The target is an F-box associated domain-containing protein from Caenorhabditis.

Target sequence: MRLDTITLTEQDLIQFLHKWISNEAYHNLETLSIYTEHRINIDLIRQAIEFEEYDPSHPEKRPADYRIDQSYVSSTPITLYLNQDFVEIKRITDGKRAFLALGPFDFDLLVHKD

Starting minibinder sequence: ELFYFYETDDFIELEYEENSGKPFIFIRADSENSSRVKLKILSYLAYLEEKGLKYNIEIYIRLRRRRR

This is the structural model for those sequences.
């Protein structure tokens, strides 16, 4: 992330993703969720990374859901479904999988557990 | 043990729940002046990584408001 940015820009998010993918930083991150009133240009982010789309004809290729045990607003676990809203990325050093949802007002990275 | 941090220029809230065993970082900021917030977040992340602790981050960013 750039230190001089007053908002999270697309370049900040791209740098974050590149650092995670290269295992340069965020080694123990489980989840990152960003909710913003600032519109995100998701096409710029998609163009900057390699990812695998969800294949609905082969749902067995990824976990069906993702469990978040803790959030700021909820004391109960939250289950997210890893459907077409998520793309898959992999960390190049160890093949760790993560599921990325990109919306115009939200950004979610879910690192696969186990 | 809970870590609370408030800053009058930006809101940042860092929380570590000792009983849960996983640090949770909550950040609430507007877009006006986040450089000090970023430095404090980066320092805390470096600490968590050094301790081998897994963590979750949740960030809320609001547009600058000009209401009177």
């Amino acid at each position: 992330m750039r230190l001089d940015t007053i908002t999270l820009t697309e370049q900040d998010l791209i740098q974050f993703l590149h650092k995670w993918i290269s295992n340069e930083a965020y080694h123990n991150l489980e989840t990152l969720s960003i909710y913003t009133e600032h519109r995100i240009n998701i096409d710029l982010i998609r163009q900057a990374i390699e990812f695998e789309e969800y294949d609905p004809s082969h749902p067995e290729k990824r976990p069906a859901d993702y469990r978040i045990d803790q959030s700021y607003v909820s004391s109960t676990p939250i289950t997210l479904y890893l459907n077409q809203d998520f793309v898959e990325i992999k960390r190049i050093t160890d093949g760790k999988r993560a599921f990325l949802a990109l919306g115009p007002f939200d950004f979610d990275l879910l690192v696969h557990k186990d | 043990e809970l870590f609370y941090f408030y800053e009058t220029d930006d809101f940042i809230e860092l929380e570590y729940e000792e009983n849960s065993g996983k640090p949770f970082i909550f950040i609430r900021a507007d877009s006006e002046n986040s450089s000090r917030v970023k430095l404090k977040i980066l320092s805390y992340l470096a600490y968590l990584e050094e301790k081998g602790l897994k963590y979750n981050i949740e960030i809320y960013i609001r547009l600058r408001r000009r209401r009177r």

All structures and binding effects described here are computed rather than measured, so they may be mistaken.

## Variant 1: the third strand

The binder changes E58W, I61Q and R62K are together predicted to be neutral. Trp58 gives up glutamate's hydrogen bond to the backbone of target Tyr72 and lies against target Ser33 and Val73. Gln61 adds hydrogen bonds to target Leu8 and Thr36 while keeping the backbone pairing with target Tyr35 and Glu37, and Lys62 bonds through its backbone to target His38. Gains and losses may cancel. The starting design remains the running best.

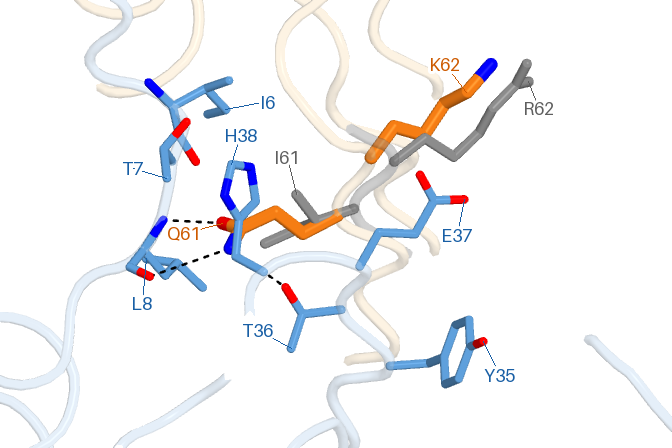
I61Q and R62K near target Leu8, Thr36, Glu37 and His38, with old side chains in gray, new ones in orange and target residues in blue. Here and below, any dashes link polar atoms that lie close in one sampled model; the text follows the consensus of the predictions, so the two can differ.

## Variant 2: two amides

With F24N and E49Q, predicted binding is weaker, and neither change is kept. Binder Phe24 rests against target Ser71 and Tyr72, whereas Asn24 turns to target Gln70. In the binder's helix, Glu49 hydrogen-bonds to the target loop at His27 and Asn28, but Gln49 merely leans on His27. Either loss could matter, and this pair cannot separate them.

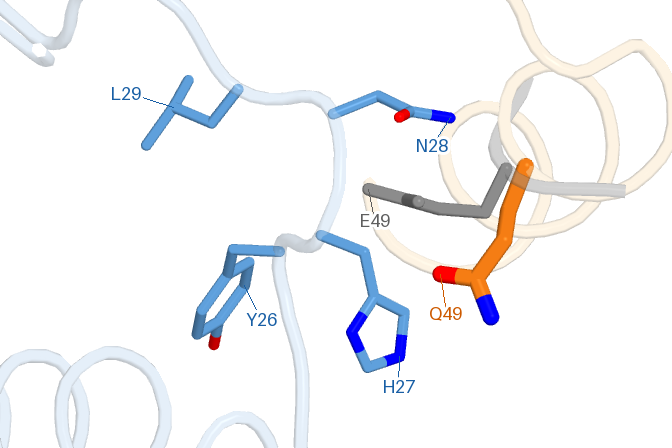
E49Q beside target Tyr26, His27 and Asn28.

## Variant 3: around the first two strands

L14I, Y16M and F26Y leave predicted binding about the same, so the running best stands. Binder positions 14 and 16 have no lasting contact with the target before or after. The new Tyr26 meets target Tyr72 as phenylalanine does, suggesting that either ring suits this spot, although binder Glu13 loses its hydrogen bond to Tyr72.

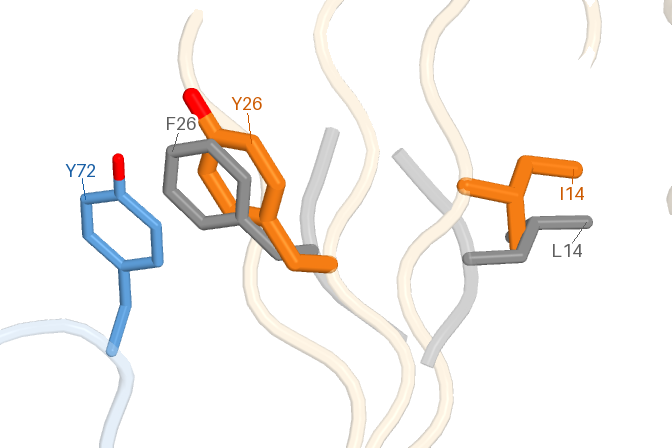
F26Y and L14I, shown with target Tyr72.

## Variant 4: the first strand

The pair I12L and E13F is level with the running best by the score and is set aside. Binder position 12 stays out of the interface. Phe13 cannot make glutamate's hydrogen bond to target Tyr72 and only grazes that residue, while binder Tyr60 gains contact with target Val73. The hydrogen bond again looks dispensable.

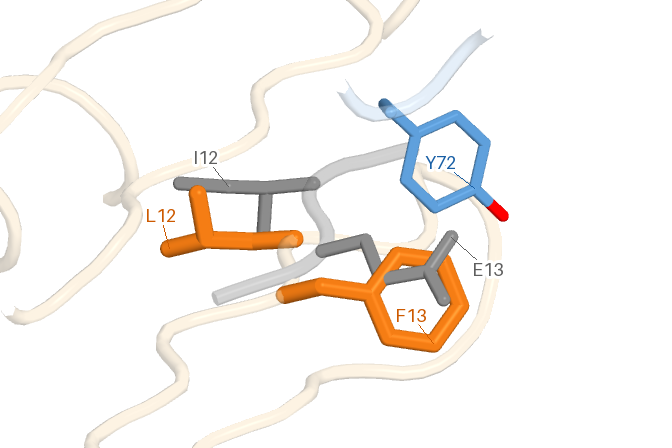
E13F and I12L, shown with target Tyr72.

## Variant 5: short side chains

Combining S31V, N56S and E58V is predicted to be neutral, and the running best holds. Val31 touches target Ile6 as serine does, and Ser56 preserves asparagine's hydrogen bonds to target Thr31. Val58 stays against target Tyr35 but loses the bond to the backbone of target Tyr72. Valine's general preference for strands may offset that loss.

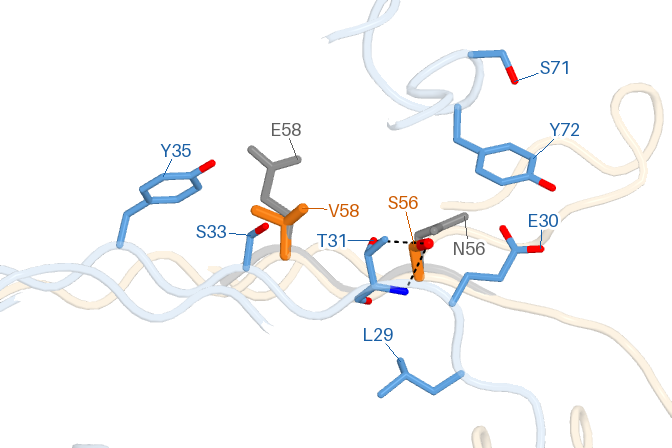
E58V and N56S facing target Thr31, Ser33, Tyr35 and Tyr72.

## Variant 6: the helix and third strand

K38E, L39F and R62G make no clear difference to predicted binding and are not retained. Binder Lys38 hydrogen-bonds to the backbone of target Arg2 and Thr5, whereas neither Glu38 nor Phe39 holds a steady contact. Gly62 also gives up most of arginine's contact with target Glu37. The links to the target's N-terminal end apparently contribute little, unless a new backbone bond from binder Leu53 to target Asn28 compensates.

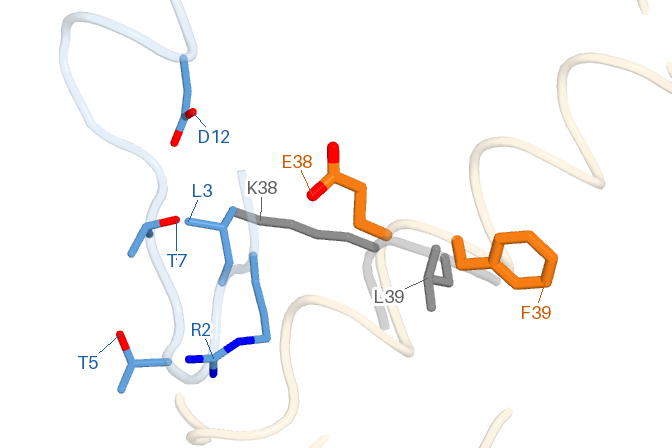
K38E and L39F with target Arg2, Leu3 and Thr5.

## Variant 7: separate contact sites

The set E13Y, E49D and L63K is predicted to be neutral, leaving the starting design in place. Tyr13 contacts target Tyr72 without the former hydrogen bond. Asp49, though shorter than glutamate, still bonds to the backbone of target His27 and Asn28, and Lys63 keeps leucine's contacts with target Glu37 and His38. Each replacement does much of its predecessor's job, which plausibly explains the tie.

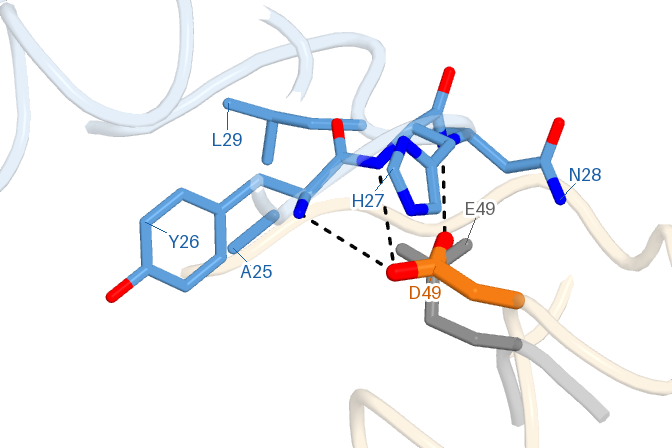
E49D beside the target loop from Ala25 to Leu29.

## Variant 8: the N-terminus and helix

A variant carrying L2R, N33Y and S34L is superior by the score and becomes the running best. Direct contacts do not explain the gain: binder Asn33 and Ser34 only brush target Ile6 and Thr7, and none of the new residues touches the target consistently. Elsewhere, binder Leu53 gains a backbone hydrogen bond to target Asn28, and binder Ile61 reaches target Ile34. The binder may settle a little differently, but no single change can be credited.

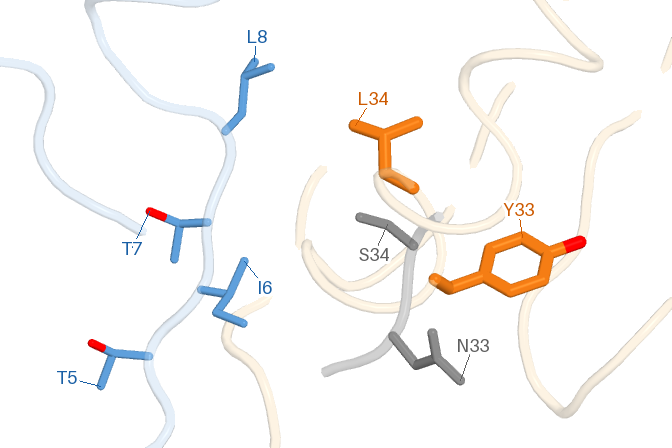
S34L and N33Y near target Thr5, Ile6, Thr7 and Leu8.

## Variant 9: positions 24, 49 and 58

F24V, E49Q and E58L are jointly predicted to be deleterious and are dropped. Val24 keeps contact with target Tyr72 but loses Ser71. Gln49 again lacks glutamate's hydrogen bonds to target His27 and Asn28. Leu58 lies against target Ser33 and Tyr35, with no polar group to bond to the Tyr72 backbone. The cost may come from loosening several sites at once.

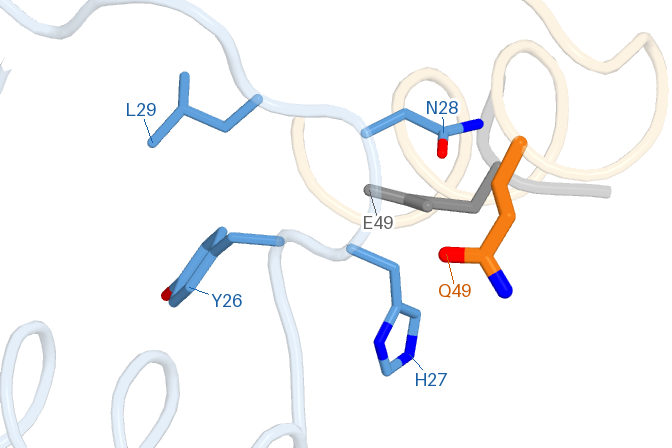
E49Q with target Tyr26, His27, Asn28 and Leu29.

## Variant 10: a loop and the third strand

Predicted binding is essentially unchanged by E17R and I57V, so neither is adopted. Arg17 stays against target Gln70 and adds hydrogen bonds to the backbone of target Ser71 and Ser74. Val57, a carbon shorter than isoleucine, loses target Leu29 but keeps Leu32 and the backbone pairing with Thr31 and Ser33. Either both effects are small or they balance.

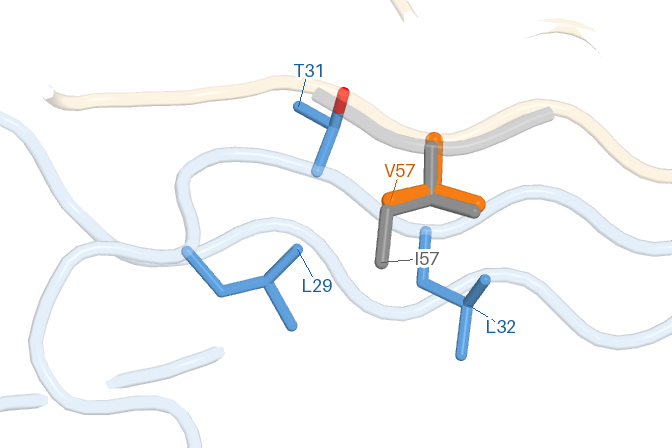
I57V next to target Leu29, Thr31 and Leu32.

## Variant 11: the second strand and tail

With F24V, F26Y and L63K, predicted binding is stronger, and all three enter the running best. Val24 shifts to target Gln70 from phenylalanine's place against Ser71 and Tyr72, while binder Tyr26 covers target Val73 as well as Tyr72. Lys63 retains leucine's contacts with target Glu37 and His38. Its positive charge may suit that acidic neighbor, although no salt bridge appears.

Each of these changes has already appeared in a neutral or deleterious combination. A result for a group therefore does not settle the worth of its members.

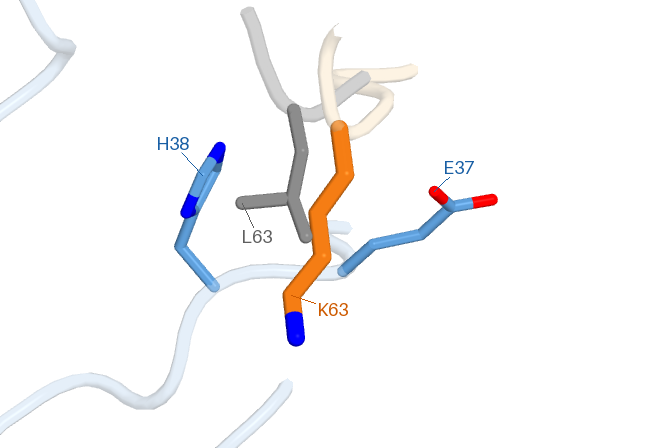
L63K alongside target Glu37 and His38.

## Variant 12: the helix and tail

E49Q with R66N is predicted to be neutral, and the running best keeps its own residues. Binder position 66 has no steady partner in either form. Gln49 loses the hydrogen bonds to target His27 and Asn28 and only skims His27. That network thus seems dispensable in this background, which cautions against blaming E49Q alone for variants 2 and 9.

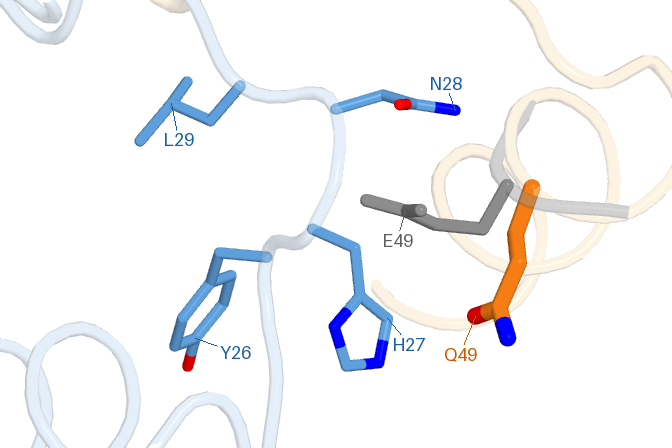
E49Q near the target loop spanning Tyr26 to Leu29.

## Variant 13: positions 31 and 62

Together, S31E and R62H are predicted to be beneficial, giving a new running best. Binder Ser31 at this stage contacts target Thr7, and the longer Glu31 spans both Ile6 and Thr7. His62, like arginine before it, makes only glancing contact with target Glu37 and His38. Glutamate's reach is a plausible cause, but histidine or the lower net charge could also contribute.

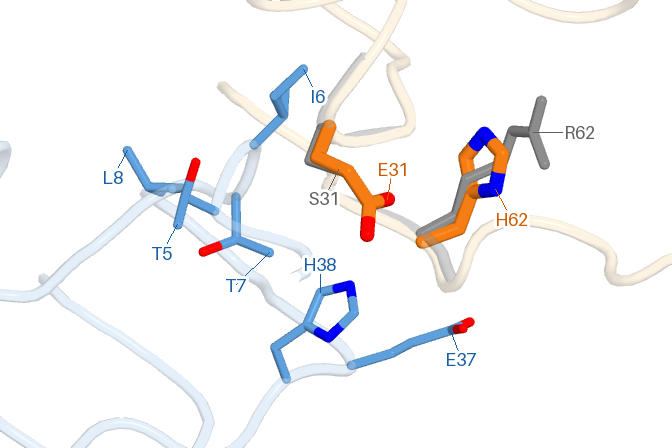
S31E and R62H with target Ile6, Thr7, Glu37 and His38.

## Variant 14: two acids and a ring

The combination K22E, L53Y and N56D is inferior by the score and is discarded. Binder Lys22 forms salt bridges with target Glu30 and Asp69. Glu22 loses them and puts a negative charge beside Glu30, while Asp56 loses asparagine's bond to the backbone of target Gln70. Adding acids near this acidic patch probably costs more than is recovered by Tyr53's backbone bond to target Asn28 and a new salt bridge from binder Lys54 to Glu30.

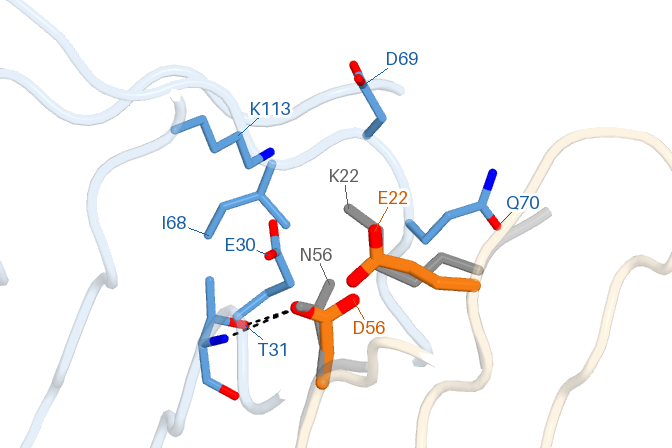
N56D and K22E among target Glu30, Thr31, Asp69, Gln70 and Lys113.

## Variant 15: positions 7, 37 and 60

E7F, V37A and Y60H give weaker predicted binding, so the running best stands. Binder Tyr60 lies against target Tyr35 and hydrogen-bonds to target Glu37, and the shorter His60 keeps only the Tyr35 contact. Binder Lys22 also loses its salt bridge to target Asp69. These losses may explain the result, though binder positions 7 and 37, both outside the interface, could act through the fold.

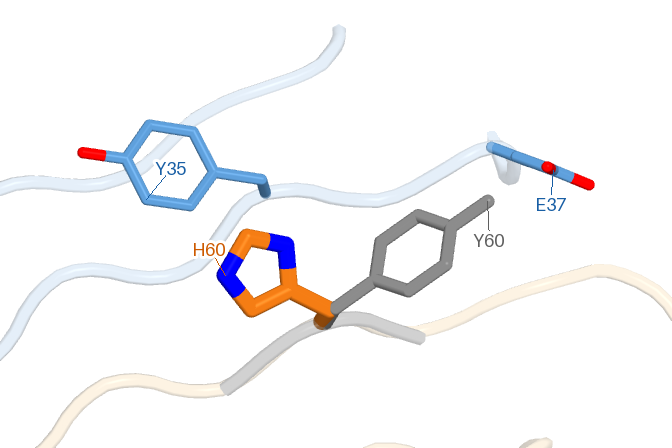
Y60H beside target Tyr35 and Glu37.

## Variant 16: along the third strand

After L53R, I59M and I61L, predicted binding is far weaker, and none is kept. The backbone pairing survives, Arg53 gains a backbone bond to target Asn28, and Leu61 adds contact with target Ile34. However, Met59 loses isoleucine's contact with target Leu32, and more distant contacts lapse, including binder Leu34 with target Leu8.

Isoleucine branches close to the backbone and favors strands, so replacing two may disturb the fit. Because position 61 accepts glutamine in variant 1, suspicion leans toward I59M, though that change is not isolated.

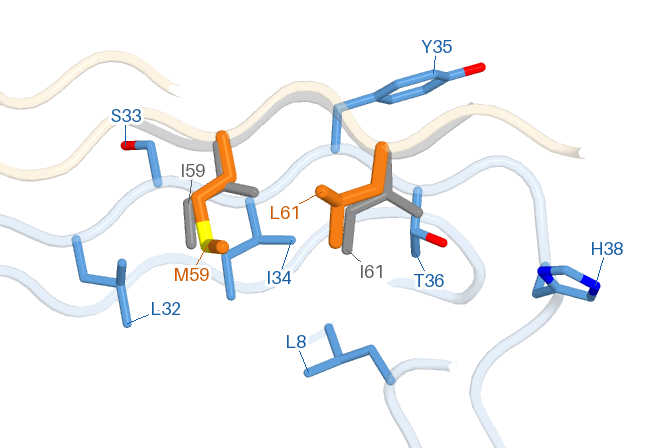
I61L and I59M against target Leu8, Leu32, Ile34 and Thr36.

## Variant 17: three charged positions

E31D, E58G and K63R are predicted to be deleterious as a group and are not carried forward. Asp31 loses glutamate's contacts with target Ile6 and Thr7. In the running best, binder Glu58 hydrogen-bonds to target Ser71 and the backbone of Tyr72 and Val73. Glycine removes those bonds and may loosen the strand more than the earlier replacements there. Arg63 adds hydrogen bonds to target Glu37 and His38, apparently without making up the difference.

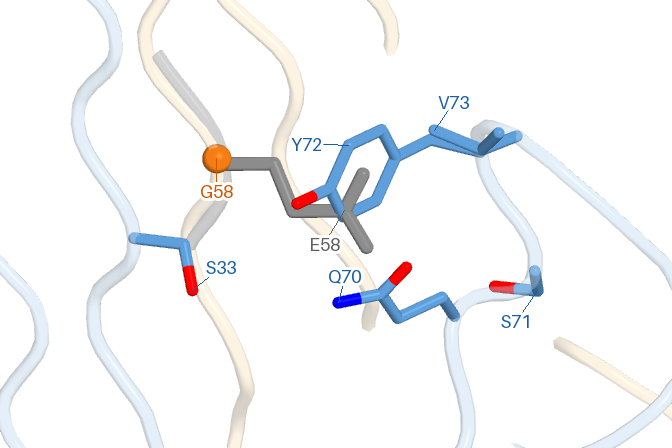
E58G near target Ser33, Ser71, Tyr72 and Val73.

## Variant 18: the helix and following loop

With E31D, L45P and L53Q, the design is far inferior by the score, and the running best is unchanged. Beforehand, binder Glu31 contacts target Ile6 and Thr7, and binder Leu45 rests on target Tyr26. The variant cannot be placed reliably on the target, so its contacts are unknown. Proline lacks the backbone amide hydrogen that a helix needs, making L45P the likeliest cause, though the other changes may contribute.

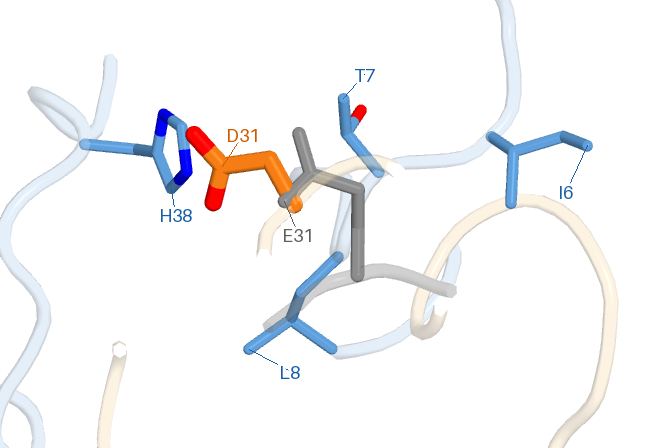
E31D near target Ile6, Thr7, Leu8 and His38, with the variant laid onto the earlier design's pose.

## What the predictions favor

The overall best is variant 13, whose predicted binding is far stronger than the starting design's and whose interface is modelled with confidence. It carries L2R, F24V, F26Y, S31E, N33Y, S34L, R62H and L63K.

Final sequence: ERFYFYETDDFIELEYEENSGKPVIYIRADEEYLSRVKLKILSYLAYLEEKGLKYNIEIYIHKRRRRR

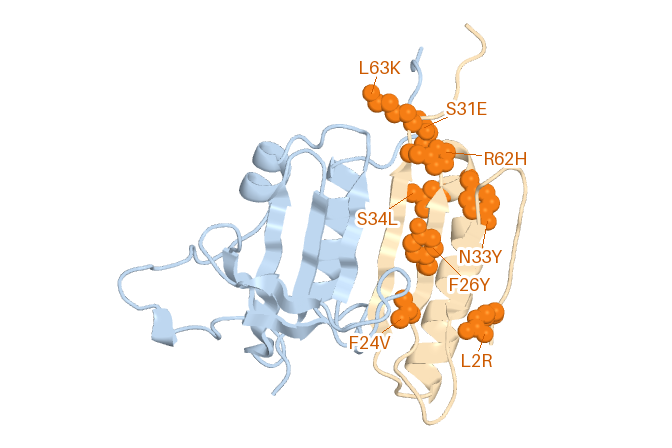
The final complex, with the target in pale blue, the binder in pale orange and side chains that differ from the start as orange spheres.

The predictions favor a binder strand, residues 55 to 61, that pairs backbone to backbone with the target between Asn28 and Glu37. Branched hydrophobic side chains at binder positions 57, 59 and 61 suit target Leu29, Leu32, Ile34 and Leu8. Valine at 57 and glutamine at 61 appear tolerated, while Ile59 is safest left alone. Between them, binder Asn56, Glu58 and Tyr60 supply hydrogen bonds, although position 56 also accepts serine and 58 accepts valine or tryptophan in the starting background.

Around that strand, the favored binder has a positive residue at 22 for target Glu30 and Asp69, and an aromatic ring at 26 for target Tyr72 and Val73. It also has glutamate at 31 reaching target Ile6 and Thr7, leucine at 34 against target Leu8, and lysine at 63 beside target Glu37. The hydrogen bonds from binder positions 13, 38 and 49 seem more negotiable.

Because every variant combines changes, these preferences remain inferences. Within that limit, the predictions argue against acids at binder positions 22 and 56 together, aspartate at 31, glycine at 58, histidine at 60, replacing Ile59 and Ile61 at once, and proline within the helix.